User: The target is a stress-response A/B barrel domain-containing protein from Actinomycetes.

Target sequence: MIYHVTRLTVRPDAPADKVEEALESMRNQGRVIPSVISFIVGPDIGGEYQWGATYVIEDLDGYWEYLKHPAHRHTDEIGLPLVDKFVSFDVTDDEDPEIATKIAALHQRRYQEDPALAQLVSDLASYSGSSAPGPRGN

Starting minibinder: LTYSRELSLEVFLRALNEDTEEAYRAAIAYFEDLLENVPLTEKERHQTENFLSMMRNFFEAWQAAQ

Reply: All structures and binding effects here are predicted from modelled interfaces, not measured.

User: Binder Leu9 touches target Pro115, Phe12 touches target Tyr111 and Ala118, and Ala61 grazes target Ala104. Does changing leucine 9 to methionine, phenylalanine 12 to tyrosine and alanine 61 to arginine make the binder stick better?

Reply: No, predicted binding is far worse, with no reliable pose to explain why. The starting design remains the template, the best so far, on which the next design is built.

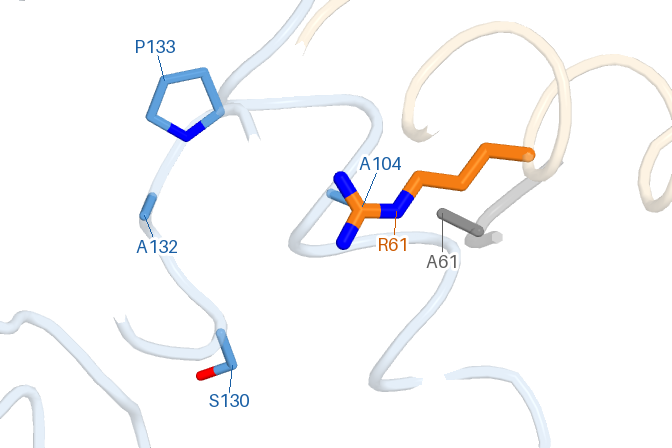
Alanine 61 to arginine (old side chain gray, new orange), with target Ala104 and Pro133 in blue. Here and below, any dashes link polar atoms that lie close in one sampled model; the text counts only contacts that most of the models share.

User: His46 hydrogen-bonds to target Ala125's backbone, and Phe51 rests on target Ser122. With histidine 46 to lysine and phenylalanine 51 to arginine, is binding less or more avid?

Reply: More avid, by prediction, so this becomes the template. The pose shifts, and Lys46 lies against target Ala125. Arg51 keeps target Ser122 and adds a salt bridge to Asp123, which plausibly helps, though neither substitution is tested alone.

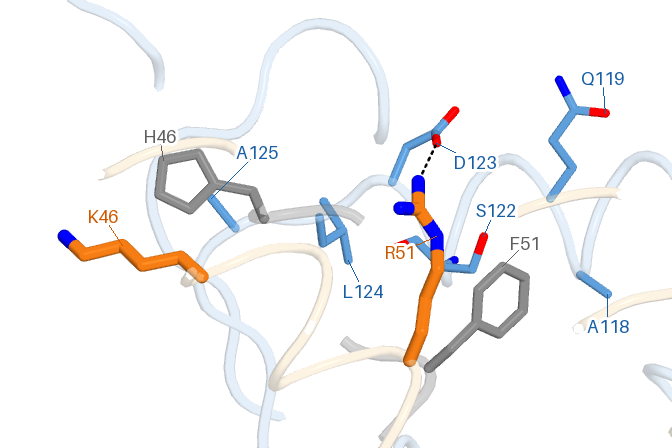
Histidine 46 to lysine and phenylalanine 51 to arginine, with target Ser122, Asp123 and Ala125.

User: Leu13 touches target Pro115, Met54 meets target Tyr111, Val121 and Ser122, and Asn57 hydrogen-bonds to target Pro133's backbone. Would leucine 13 to tyrosine, methionine 54 to threonine and asparagine 57 to glutamine hurt the grip?

Reply: Yes, modelled binding weakens greatly. No convincing pose emerges, but threonine may be too short and polar to replace methionine.

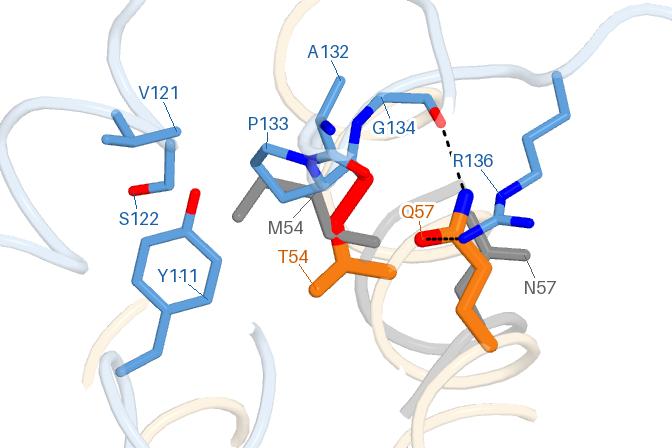
Methionine 54 to threonine and asparagine 57 to glutamine, with target Tyr111, Val121 and Pro133.

User: Phe12 covers target Ala118 and Ser122, and Leu13 target Pro115. Do phenylalanine 12 to histidine and leucine 13 to isoleucine improve binding?

Reply: No, predicted binding is far worse, and the pose is uncertain. Polar histidine may cover the target's alanine poorly, and isoleucine's branching may fit less well.

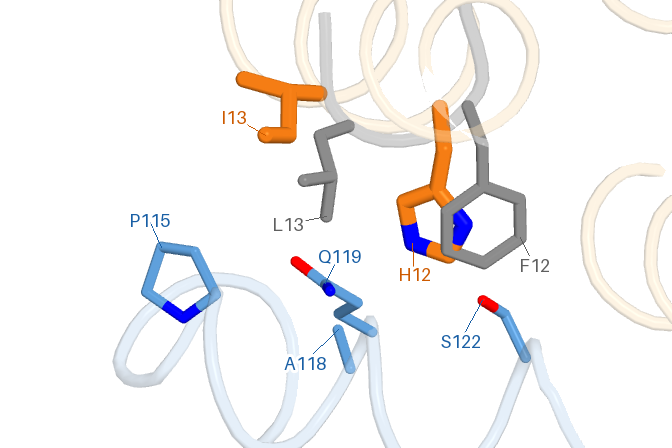
Phenylalanine 12 to histidine and leucine 13 to isoleucine, overlaid on the earlier pose, with target Pro115 and Ala118.

User: At those same contacts, do phenylalanine 12 to methionine and leucine 13 to tyrosine give less or more avid binding?

Reply: Far less avid, in the model. Both keep their partners and add target Gln119, but binder Leu16 loses packing against target Tyr111 and Gln112, and Tyr24 its hydrogen bond to target Gln108. Those losses may outweigh the gains.

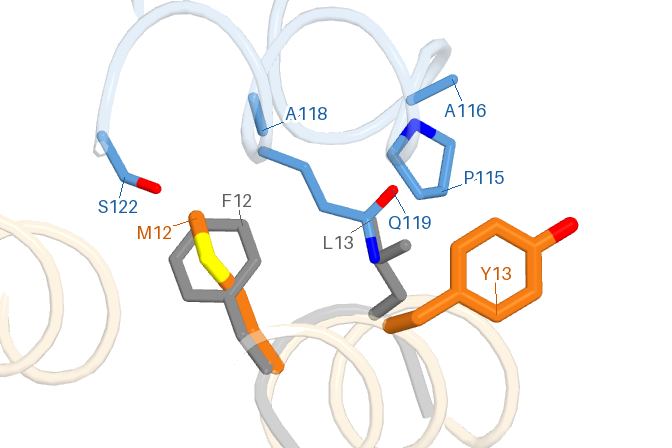
Phenylalanine 12 to methionine and leucine 13 to tyrosine, the old binder overlaid on the new pose, with target Pro115 and Gln119.

User: Leu13 touches target Pro115, Arg51 pairs with target Asp123, and Ala61 grazes target Gln108. Would leucine 13 to histidine, arginine 51 to histidine and alanine 61 to asparagine hurt the grip?

Reply: Yes, a large loss is predicted, with no dependable pose. Mostly uncharged histidine probably replaces neither leucine's greasy surface nor arginine's charge.

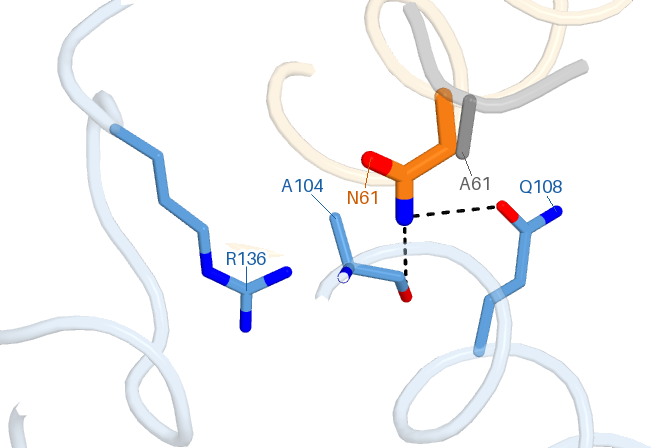
Alanine 61 to asparagine, with target Ala104 and Gln108.

User: Facing target Pro115 and Asp123 again, do leucine 13 to tyrosine and arginine 51 to asparagine make the binder stick better?

Reply: No, computed binding is far worse. The placement is unresolved, but tyrosine may fit poorly against the proline, and asparagine cannot form a salt bridge.

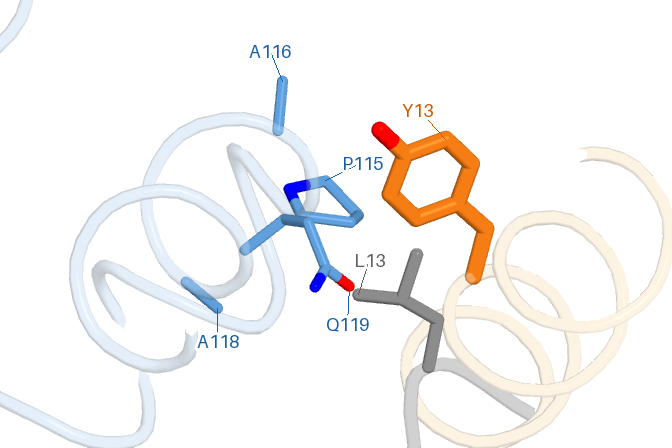
Leucine 13 to tyrosine, with target Pro115 and Gln119.

User: Arg51 pairs with target Asp123, and Phe58 lies against target Gln108, Tyr111 and Pro133. With arginine 51 to leucine and phenylalanine 58 to histidine, is binding less or more avid?

Reply: Far less avid, by prediction, without a trustworthy pose. Losing both a charge pair and a hydrophobic ring may be responsible.

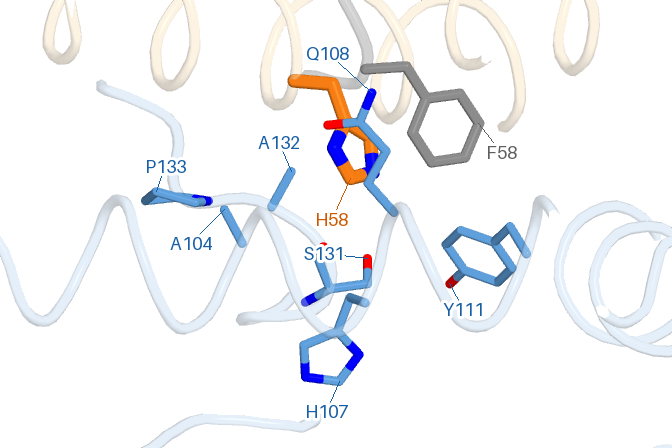
Phenylalanine 58 to histidine, with target Gln108, Tyr111 and Pro133.

User: Arg51 meets target Ser122 and Asp123, Ser53 has no steady partner, and Ala61 grazes target Gln108. Would arginine 51 to tyrosine, serine 53 to arginine and alanine 61 to serine hurt the grip?

Reply: No, binding is expected to hold about steady, and the template stays. In a shifted pose, Tyr51 keeps only target Ser122, while Arg53 and Ser61 hydrogen-bond to the target backbone at Tyr127 and Pro133 respectively, perhaps offsetting the lost salt bridge.

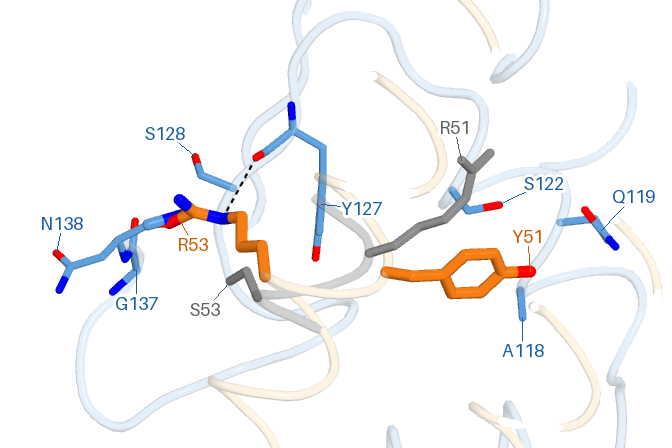
Arginine 51 to tyrosine and serine 53 to arginine, with target Ser122 and Tyr127.

User: Asp19, in a loop, hydrogen-bonds to target Gln112, and Met54 covers target Tyr111 and Val121. Do aspartate 19 to glutamine and methionine 54 to glutamate improve binding?

Reply: No, predicted binding is far worse, with no settled pose. Placing glutamate's charge against that hydrophobic patch is probably costly.

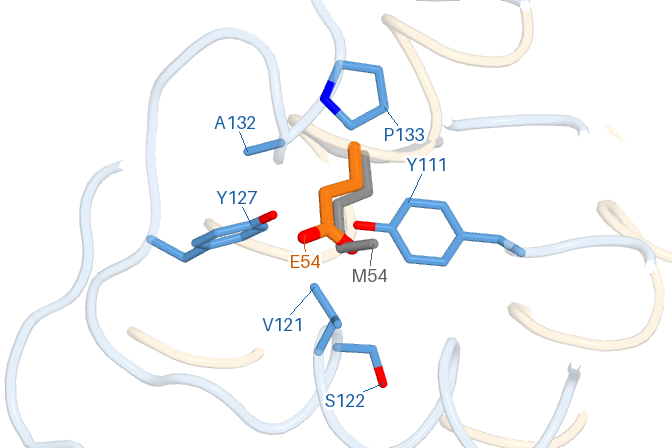
Methionine 54 to glutamate, overlaid on the earlier pose, with target Tyr111 and Val121.

User: Lys46 touches target Ala125, and Asn57 hydrogen-bonds to target Pro133's backbone. Do lysine 46 to tyrosine and asparagine 57 to leucine give less or more avid binding?

Reply: Less avid, in the model. Tyr46 keeps target Ala125, and Leu57 meets target Ala104 and Ser131 through Pro133. That packing may not repay the lost hydrogen bond and binder Phe12's lost contact with target Ala118.

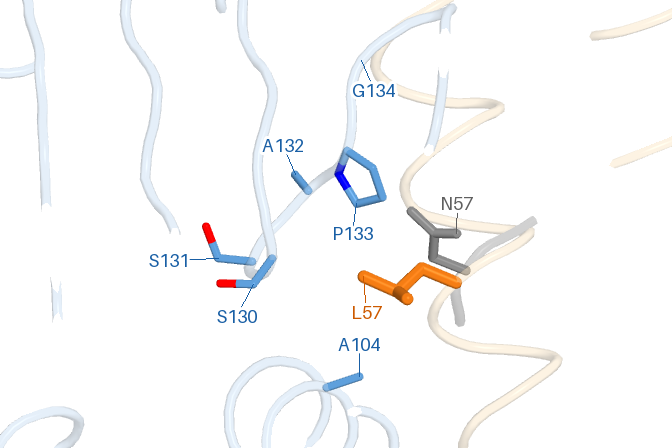
Asparagine 57 to leucine, with target Ala104, Ala132 and Pro133.

User: Asp19 bonds to target Gln112, and Phe58 covers target Gln108 and Tyr111. Would aspartate 19 to leucine and phenylalanine 58 to leucine hurt the grip?

Reply: Yes, predicted binding drops sharply. The pose is unclear, but leucine offers neither aspartate's hydrogen bonding nor phenylalanine's broad ring, and either could matter.

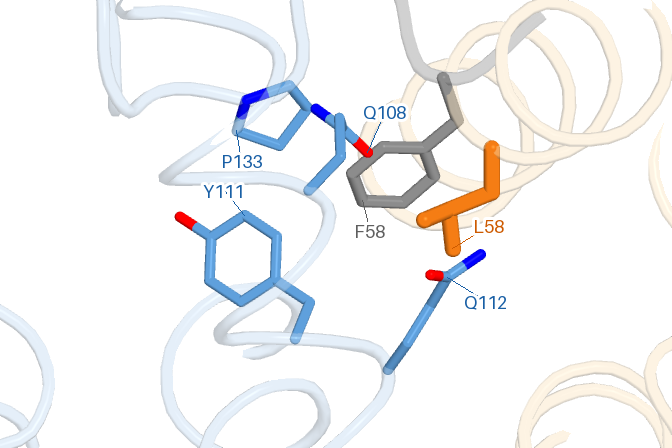
Phenylalanine 58 to leucine, with target Gln108 and Tyr111.

User: Ala61 and Trp62, late in the binder's third helix, only graze target Gln108. Do alanine 61 to valine and tryptophan 62 to tyrosine make it stick better?

Reply: Yes, predicted binding improves, and both enter the template. Val61 nestles against target Ala104, Ala105 and Gln108, Tyr62 has no lasting contact, and Arg51 gains a hydrogen bond to target Ser122. Valine plausibly fills a gap, though its effect is not isolated.

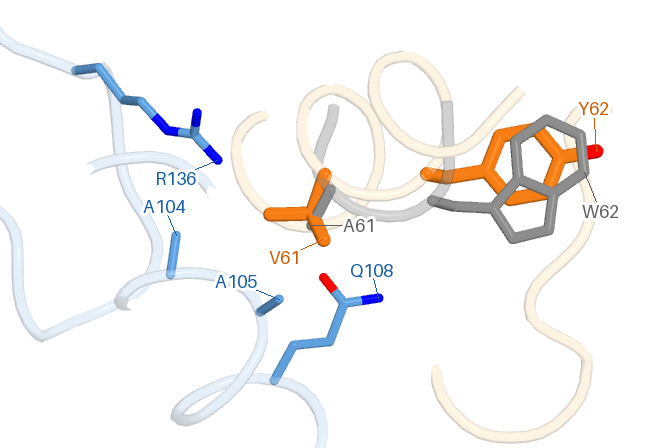
Alanine 61 to valine and tryptophan 62 to tyrosine, with target Ala104, Ala105 and Gln108.

User: Asn50 hydrogen-bonds to the target backbone at Val121, Ser122 and Leu124, and Val61 covers those two alanines. With asparagine 50 to phenylalanine and valine 61 to serine, is binding less or more avid?

Reply: Far less avid, by prediction. Phe50 touches target Ser122, Tyr127, Gly134 and Pro135, and Ser61 hydrogen-bonds to target Gln108. These seem poor replacements for asparagine's backbone bonds and valine's packing.

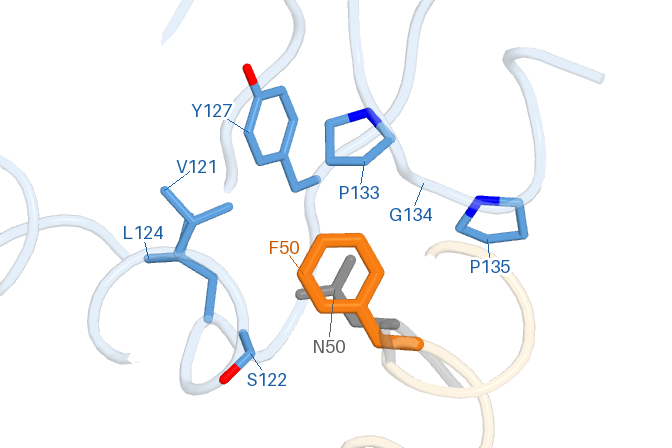
Asparagine 50 to phenylalanine, with target Ser122, Tyr127 and Pro135.

User: Asp19 now grazes target Gln108 and Gln112, Lys43 has no steady partner, and Ser53 brushes target Pro133 through Pro135. Would aspartate 19 to asparagine, lysine 43 to leucine and serine 53 to asparagine hurt the grip?

Reply: No, modelled binding improves, making this the template. Asn19 grazes the same residues, Leu43 brushes target Ala125, and Asn53 has no stable contact, which explains little. The benefit may be indirect: Arg51 gains a bond to target Ser122's backbone, and Met54 reaches target Tyr127.

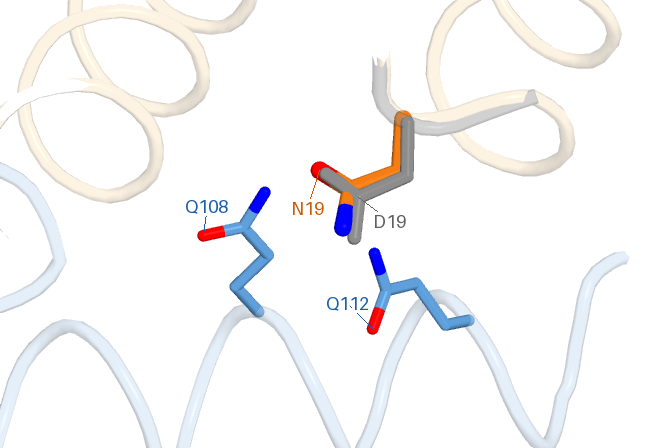
Aspartate 19 to asparagine, with target Gln108 and Gln112.

User: Arg5 pairs with target Asp123, Met54 covers target Val121, Ser122 and Tyr127, and Glu60 grazes target Pro133. Do arginine 5 to glutamate, methionine 54 to isoleucine and glutamate 60 to arginine improve binding?

Reply: No, predicted binding is far worse. Glu5 sits near the likewise negative target Asp123, Ile54 touches only target Ala132, and Arg60 finds no steady partner. Repulsion and lost packing probably both contribute.

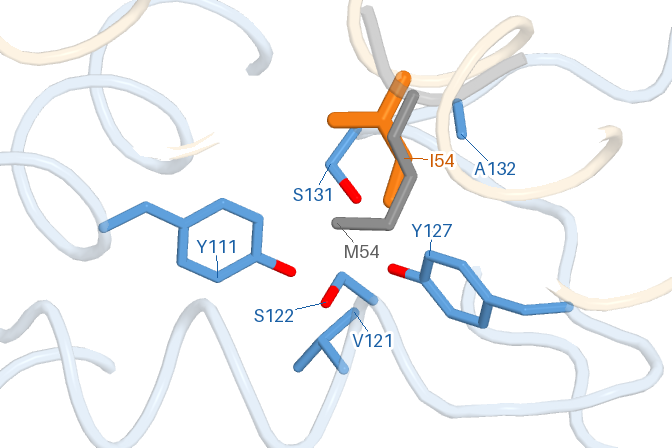
Methionine 54 to isoleucine, with target Val121, Tyr127 and Ala132.

User: Leu16 touches target Tyr111 and Gln112, Phe31 has no steady target contact, and Arg51 bonds to target Ser122 and Asp123. With leucine 16 to valine, phenylalanine 31 to tyrosine and arginine 51 to phenylalanine, is binding less or more avid?

Reply: Far less avid, in the model. Shorter Val16 loses target Tyr111, Tyr31 stays unengaged, and Phe51 merely rests on target Ser122. Reduced reach and lost polar bonds are likely causes.

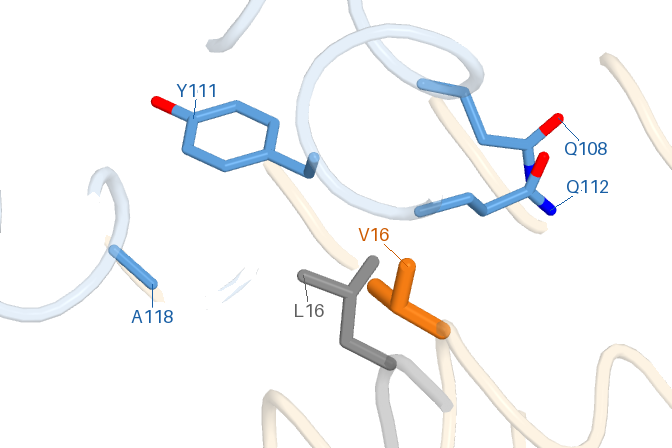
Leucine 16 to valine, with target Tyr111 and Gln112.

User: Which design is best overall?

Reply: The current template, carrying Asn19, Leu43, Lys46, Arg51, Asn53, Val61 and Tyr62. It is predicted to bind far better than the start, with a confidently modelled interface.

Final sequence: LTYSRELSLEVFLRALNENTEEAYRAAIAYFEDLLENVPLTELERKQTENRLNMMRNFFEVYQAAQ

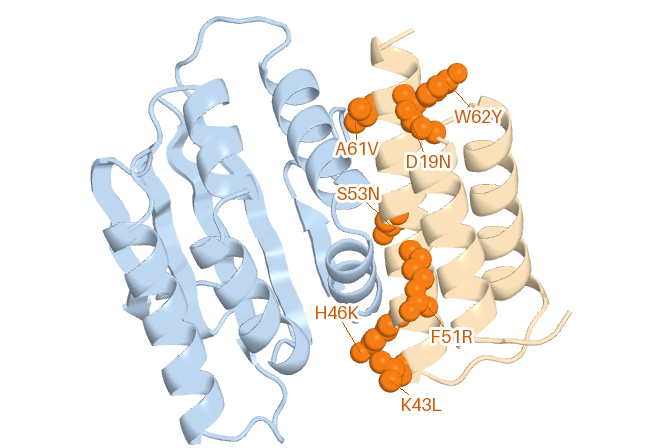
The final complex, with the target pale blue, the binder pale orange and substituted side chains as orange spheres.

User: What does this target want from a binder?

Reply: The predictions favor hydrophobic side chains along the target's helices. From the binder's first helix, Phe12 covers target Ala118, Leu13 target Pro115, and Leu16 target Tyr111. From the third, flexible Met54 reaches target Val121 and Tyr127, aromatic Phe58 meets target Gln108 and Tyr111, and compact Val61 fits target Ala104 and Ala105.

They also favor polar anchors: Tyr24 bonding to target Gln108, Asn50's amide to the backbone around target Ser122, and positive Arg5 and Arg51 beside target Asp123, although one design loses Arg51 at little apparent cost.

They disfavor negative charge near target Asp123, shorter or charged residues at binder position 54, rings at 13, and replacing Phe12, Leu16, Asn50 or Phe58. Because every design combines substitutions, each single-position preference remains an inference.